# A nanobody against a DUF2867 domain-containing protein from Janthinobacterium

An arginine on a strand of the target, a DUF2867 domain-containing protein from Janthinobacterium, marks the binding site. Beside it lie two aspartates and, on the other side, a nonpolar patch, and the CDR3 loop of the starting nanobody reaches all of these. The structures and binding effects described here are computed, and however reasonable they look, none has been measured.

Target sequence: MQAITFKARKAGLPPQAAIAPLYQGSDLADAYVVALPNAQAASMDMESLANALFGSQPGWAQKLMVLRDAIVARFGIKTATELTQGGGGRVGIFRIYAVTADEIIVGEDDSHLDFRLSMLRSPHDGAHGSLTLASAVHCHNWLGRAYIMVIRPFHKLIVRHTLSRAARRGFS

Starting nanobody: DVQLQASGGGSVQAGGSLRLSCVASQNINSFFSMGWYRQVPGSQRERVALISSEGTDYAGSVEGRFTISRDNAKNSIYLQMNNLKPEDSAVYYCRASTPLFYWGQGTQVTVSS

Modelled complex:
Amino acid sequence: MQAITFKARKAGLPPQAAIAPLYQGSDLADAYVVALPNAQAASMDMESLANALFGSQPGWAQKLMVLRDAIVARFGIKTATELTQGGGGRVGIFRIYAVTADEIIVGEDDSHLDFRLSMLRSPHDGAHGSLTLASAVHCHNWLGRAYIMVIRPFHKLIVRHTLSRAARRGFS
Amino acid sequence: DVQLQASGGGSVQAGGSLRLSCVASQNINSFFSMGWYRQVPGSQRERVALISSEGTDYAGSVEGRFTISRDNAKNSIYLQMNNLKPEDSAVYYCRASTPLFYWGQGTQVTVSS
Repeated sequence: MQAITFKARKAGLPPQAAIAPLYQGSDLADAYVVALPNAQAASMDMESLANALFGSQPGWAQKLMVLRDAIVARFGIKTATELTQGGGGRVGIFRIYAVTADEIIVGEDDSHLDFRLSMLRSPHDGAHGSLTLASAVHCHNWLGRAYIMVIRPFHKLIVRHTLSRAARRGFS
Repeated sequence: DVQLQASGGGSVQAGGSLRLSCVASQNINSFFSMGWYRQVPGSQRERVALISSEGTDYAGSVEGRFTISRDNAKNSIYLQMNNLKPEDSAVYYCRASTPLFYWGQGTQVTVSS
């Protein structure tokens, strides 16, 4: 029997996401999808689901966040430490912008770029549905664009790993 | 959908003052932030000022000369620009942060020496 692996894969940008108007004109827009592993993940509230996704990271992911912070500090973009000290509703380093029954929107507004992430749950793919993480980034200047160029491979790695890990752990 | 209408641009001599206004179509209390950005044709867009529940923030080049303010009753933000310099000449854009981003149409500020 082949082991079931919940491996995140690249997906098309979901047109039903609340951030869909941001896809056009963005400097980075992509989506990744993973099958939901159980009925609990299919029905839990979106803030709990997002906390399961972003709440804890393995040691190697933490080291990538340290590297990311070193890079963003040179561009004047807020570090993870600065973001977690900002107050207001947050999931990990991300500010919460909206929560519905099946979608949570997080992100940040910065001097060089603005971004939004949509976690969108769908009931139709797989036994328990799926979770799509869509990202849209709008840069204000070339410094923001240079930052996106540098972090793009890290973004892909972190998003794919984070989704896959959360799904394998049952979003617990 | 949020609509933003910016106004108050114009021509002024160096050292003069202008006040920009931006009126939102919705109650701005629900916005996470609002701000002013500027762009000279062929150059990069620069955030000039931001106002949110956490306070205000300014670009270093305008600090001490520009003041952003908010009037929740009028669903408006303002940018008071004092001691204007020729390098302040740009198209100024109002922006609102919600779950999305909304931009107003620009208003031209021209500062002659």

Residues are numbered sequentially along each chain, not by an antibody scheme. Each step alters the reference, the best design so far, and is compared with it. All changes are in the binder.

## The CDR3 loop

In the first step, Leu100Lys is predicted to be strongly deleterious. The binder's Leu100 rests against target Ile19, Pro21 and Leu22, whereas the lysine variant cannot be placed reliably on the target. A charged amine is probably a poor match for this nonpolar patch.

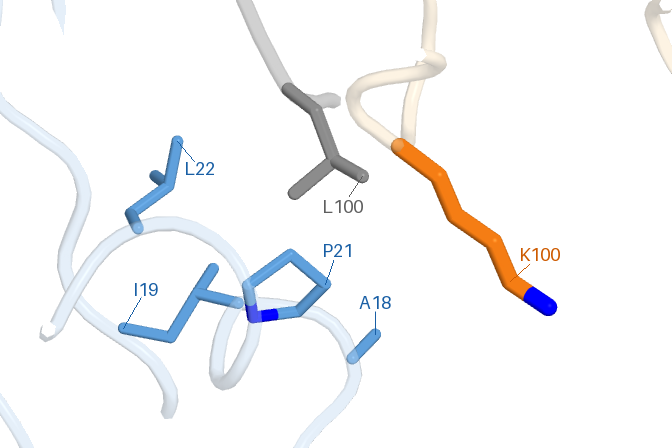
Leu100Lys near target Ala18, Ile19, Pro21 and Leu22, with the old side chain in gray, the new one in orange and target residues in blue. In every panel, a dashed line is a polar contact in that particular model; the discussion ignores those that don't recur across predictions.

With Phe101Leu, computed binding goes down. The binder's phenylalanine lies against target Leu22, Asp114, Phe115, Arg116 and His138, and with leucine the binding mode becomes uncertain. Leucine is still hydrophobic, so what is missed may be the broad, flat face of the ring.

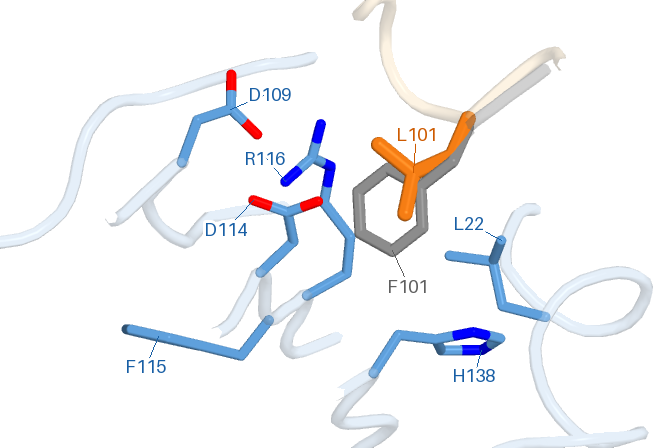
Phe101Leu beside target Leu22, Asp109, Asp114, Phe115, Arg116 and His138.

Ser97Leu is predicted to diminish binding sharply. The serine hydrogen-bonds to target Asp109 and Arg116, while the variant has no dependable placement. Leucine likely brings too much nonpolar bulk between these charged groups. The starting design remains the reference.

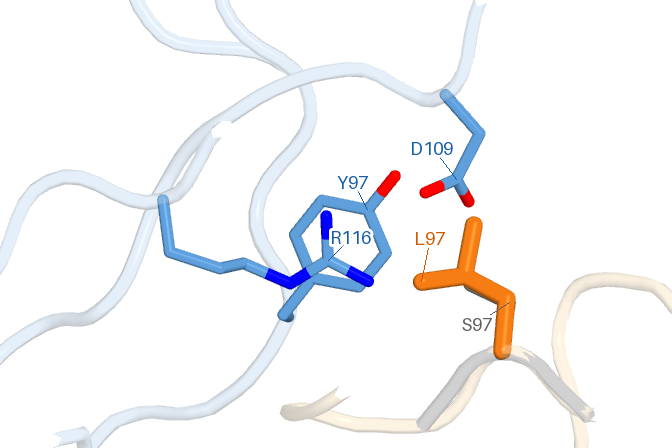
Ser97Leu, overlaid on the earlier design's pose, with target Tyr97, Asp109 and Arg116.

## CDR1, CDR2 and the neighboring CDR3 residues

Phe32Asn, in CDR1, is predicted to be beneficial. Both side chains lie against target Tyr97, but new contacts appear elsewhere. Binder Ser33 hydrogen-bonds to target Asp109, and framework Arg47 bonds to the backbone of Asp109 and meets Asp110. The smaller residue may let this face of the nanobody settle closer. This variant becomes the reference.

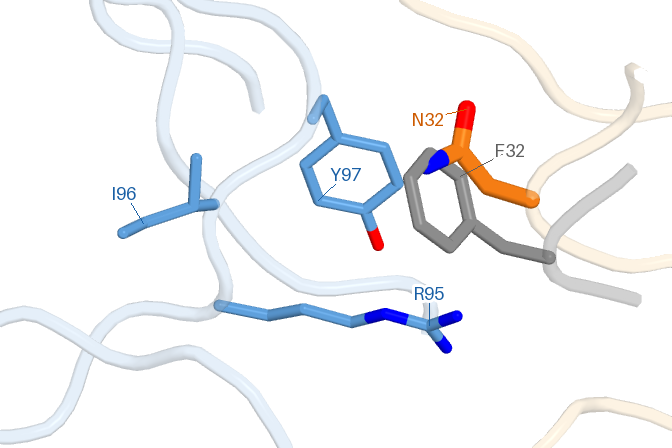
Phe32Asn next to target Arg95, Ile96 and Tyr97.

Leu100Phe, in CDR3, is computed to be highly unfavorable. Leucine's contacts with target Ile19, Pro21 and Leu22 give way to an uncertain arrangement of the two proteins. Since phenylalanine is also nonpolar, the patch seems to discriminate by shape.

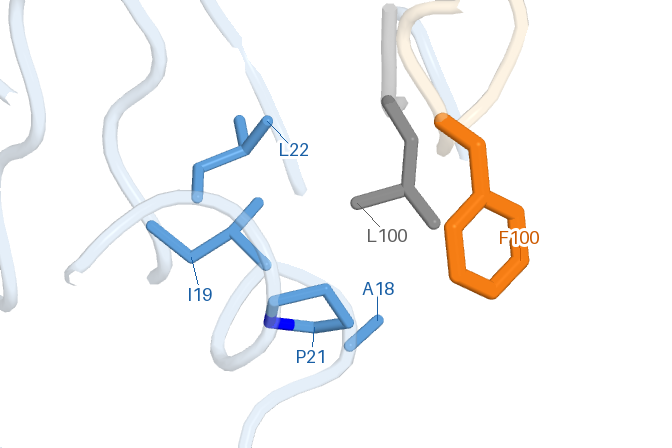
Leu100Phe, superposed on the earlier design's pose, with target Ala18, Ile19, Pro21 and Leu22.

The combination Ser52Asn/Glu54Asp/Ser97Gly is predicted to boost binding. In CDR2, Glu54 touches target Gly87 and forms a salt bridge with Arg90, while the shorter Asp54 pairs with both Arg90 and Arg95 of the target. Asn52, like the serine before it, only grazes target Arg95. In CDR3, Gly97 gives up the serine's hydrogen bonds and just brushes target Arg116.

Nearby, binder Asn32 gains a hydrogen bond to the backbone of target Tyr97, and binder Ser53 gains one to target Arg95. Framework Gln44 loses its bond to target Arg145, and framework Arg45 its backbone bond with target His140. The added salt bridge is a plausible contributor, but no single change can be credited. All three enter the reference.

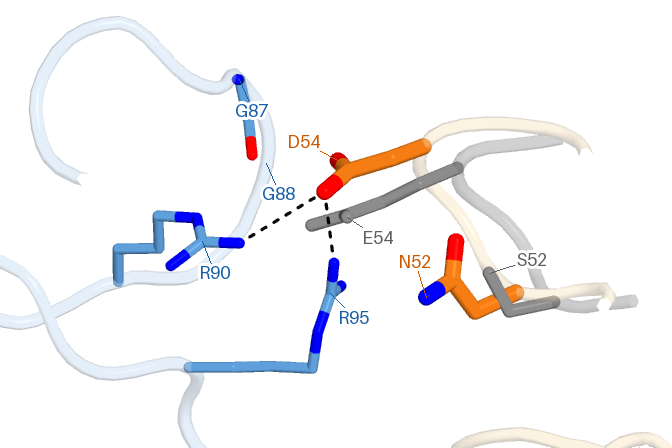
Glu54Asp and Ser52Asn near target Gly87, Gly88, Arg90 and Arg95.

Computed binding drops steeply with Ser33Tyr. The serine's hydrogen bond to target Asp109 is no longer evident, as the variant finds no well-defined position. Tyrosine also has a hydroxyl, but carries it on a ring that is probably too large for this spot.

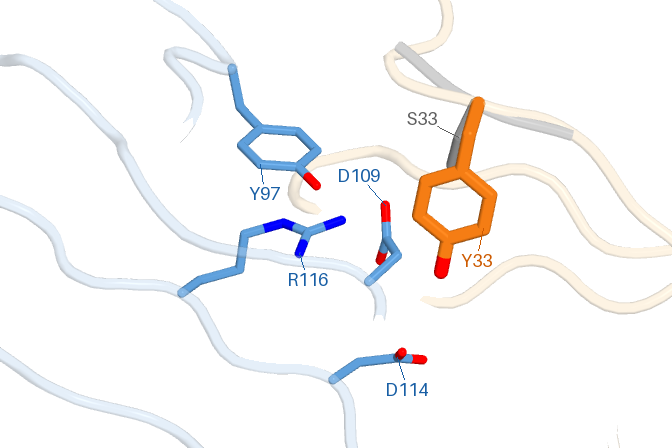
Ser33Tyr, laid over the earlier design's pose, with target Tyr97, Asp109, Asp114 and Arg116.

## The CDR3 tip and the target's strands

Phe101Trp is predicted to be neutral. Tryptophan keeps the contacts that phenylalanine makes in the current reference, with target Leu22, Asp114, Arg116 and His138, and also reaches Phe115. The backbone of binder Leu100 gains a hydrogen bond to target Arg116. The site apparently accepts a larger aromatic ring without rewarding it, and the reference keeps Phe101.

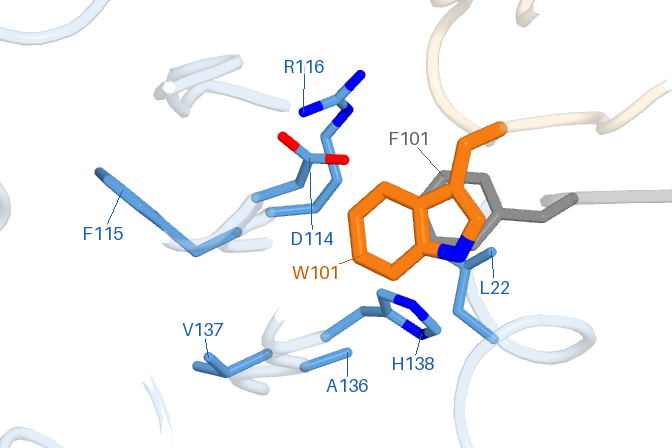
Phe101Trp among target Leu22, Asp114, Phe115, Arg116, Ala136, Val137 and His138.

Leu100Met is predicted to be severely damaging. Methionine still meets target Pro21 and Leu22 but misses Ile19. A flexible, unbranched chain may fill the patch less well than leucine, although this modest difference in contacts hardly explains so large an effect.

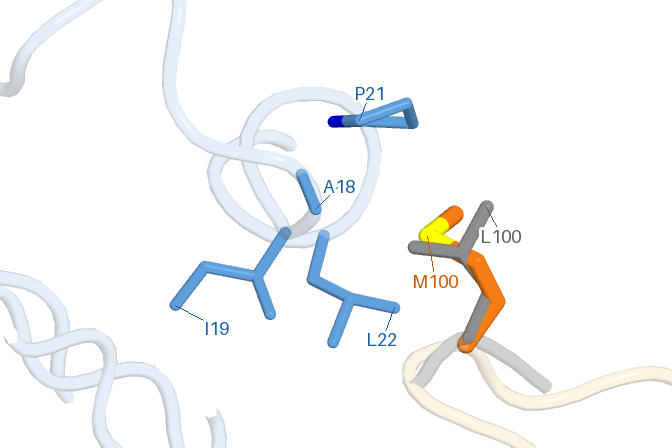
Leu100Met facing target Ala18, Ile19, Pro21 and Leu22.

For Asn29Ser/Asn32Tyr/Asp54Glu, computed binding goes down markedly. In the reference, binder Asn29 has no stable target contact, Asn32 hydrogen-bonds to the backbone of target Ile96 and Tyr97, and Asp54 pairs with target Arg90 and Arg95. The variant's placement is too uncertain to assign contacts. Restoring an aromatic ring at 32 and glutamate at 54 may undo earlier gains, but the effects cannot be separated, and none of these changes is kept.

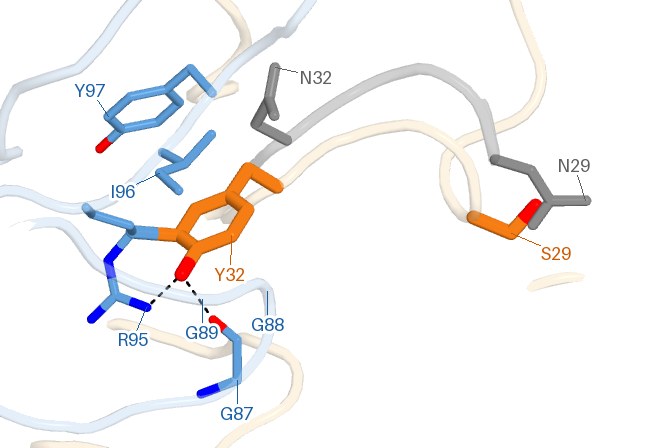
Asn32Tyr and Asn29Ser near target Gly87, Gly88, Gly89, Arg95, Ile96 and Tyr97.

## The acidic pair and the nonpolar patch

Arg95Lys, at the base of the binder's CDR3, is predicted to be advantageous. The arginine forms salt bridges with target Asp109 and Asp114 but sits close to the like-charged target Arg116. Lysine keeps the salt bridges without that close approach, and binder Phe101 regains contact with target Phe115. Reduced repulsion is a likely reason for the gain. The reference now carries Lys95.

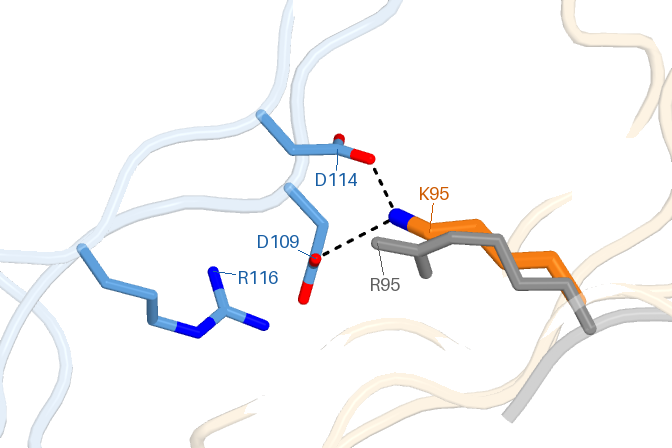
Binder Arg95Lys with target Asp109, Asp114 and Arg116.

On this new background, Leu100Phe is predicted to be strongly deleterious again. This time the ring can be located: it touches target Ala18, Pro21 and Leu22, and leucine's contact with Ile19 is gone. It appears to sit differently on the patch, consistent with a mismatch in shape.

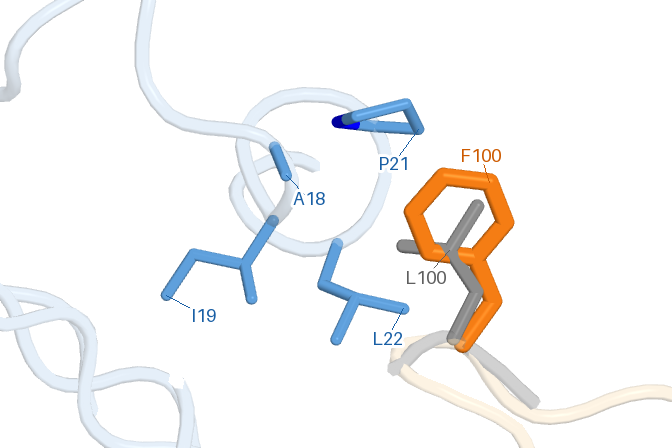
Leu100Phe against target Ala18, Ile19, Pro21 and Leu22.

Ser33Lys is computed to be very unfavorable. In place of serine's hydrogen bond to target Asp109, lysine bonds to that residue's backbone and forms a salt bridge with target Glu108, but it also approaches the positive target Arg95. The nanobody shifts, so binder Arg47 loses its contacts with target Asp109 and Asp110, and binder Ser53 its bond to target Arg95. As with tyrosine, a large side chain here seems to disturb the surrounding fit.

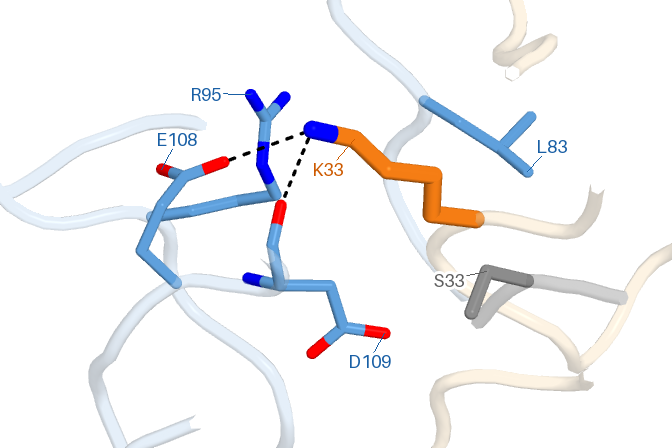
Ser33Lys near target Leu83, Arg95, Glu108 and Asp109.

Leu100Asp is predicted to diminish binding greatly. Aspartate stays beside target Pro21 and Leu22 but does not reach Ile19. The backbone bond from binder Pro99 to target Arg116 is lost, as is the contact of binder Phe101 with target Phe115. A carboxylate on this nonpolar surface probably unsettles the whole loop tip.

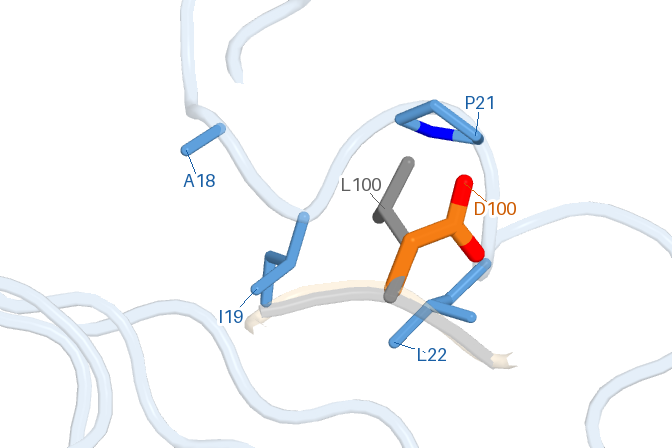
Leu100Asp beside target Ala18, Ile19, Pro21 and Leu22.

Computed binding also falls far with Thr98Val. Binder Thr98 hydrogen-bonds through its backbone to target Arg116, whereas valine makes only glancing contact with that residue. The two side chains are similar in shape, so the hydroxyl may help hold the loop in position, though the contacts do not show this directly. The reference retains Thr98.

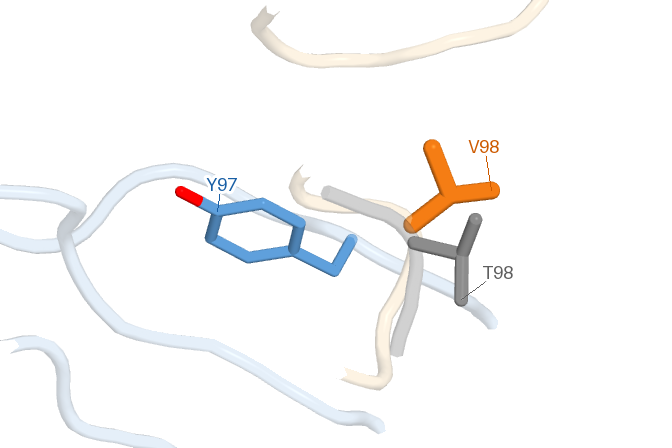
Thr98Val next to target Tyr97.

## The whole interface

The best design overall is the reference established by Arg95Lys, which carries Phe32Asn/Ser52Asn/Glu54Asp/Arg95Lys/Ser97Gly. It is predicted to bind far better than the starting nanobody, and its interface is modelled with confidence.

Final nanobody: DVQLQASGGGSVQAGGSLRLSCVASQNINSFNSMGWYRQVPGSQRERVALINSDGTDYAGSVEGRFTISRDNAKNSIYLQMNNLKPEDSAVYYCKAGTPLFYWGQGTQVTVSS

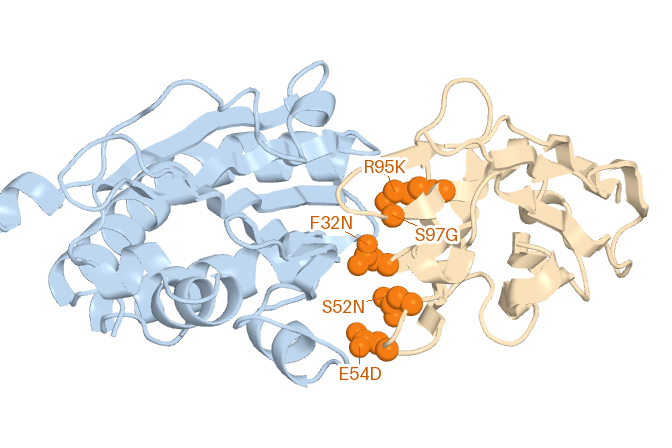
The final complex, with the target in pale blue, the binder in pale orange and the side chains that differ from the start as orange spheres.

The predictions favor a CDR3 with leucine at 100 on target Ile19, Pro21 and Leu22, and an aromatic ring at 101 beside target Phe115 and His138. They also favor threonine at 98, whose backbone joins that of Pro99 in bonding to target Arg116, and lysine at 95 to pair with target Asp109 and Asp114.

Around this core, small side chains are preferred: Asn32 along the backbone of target Ile96 and Tyr97, and Ser33 against target Asp109. Asp54, facing target Arg90 and Arg95, is supported only as part of a combination with Asn52 and Gly97. The framework contacts with target Asp109 to Ser111 and His140 to Trp142 complete the interface, but those binder positions are untested.

The predictions argue against bulk at binder positions 32, 33 and 97, loss of the ring at 101 and loss of the hydroxyl at 98. They also disfavor every tested replacement of Leu100, whether charged, aromatic or flexible.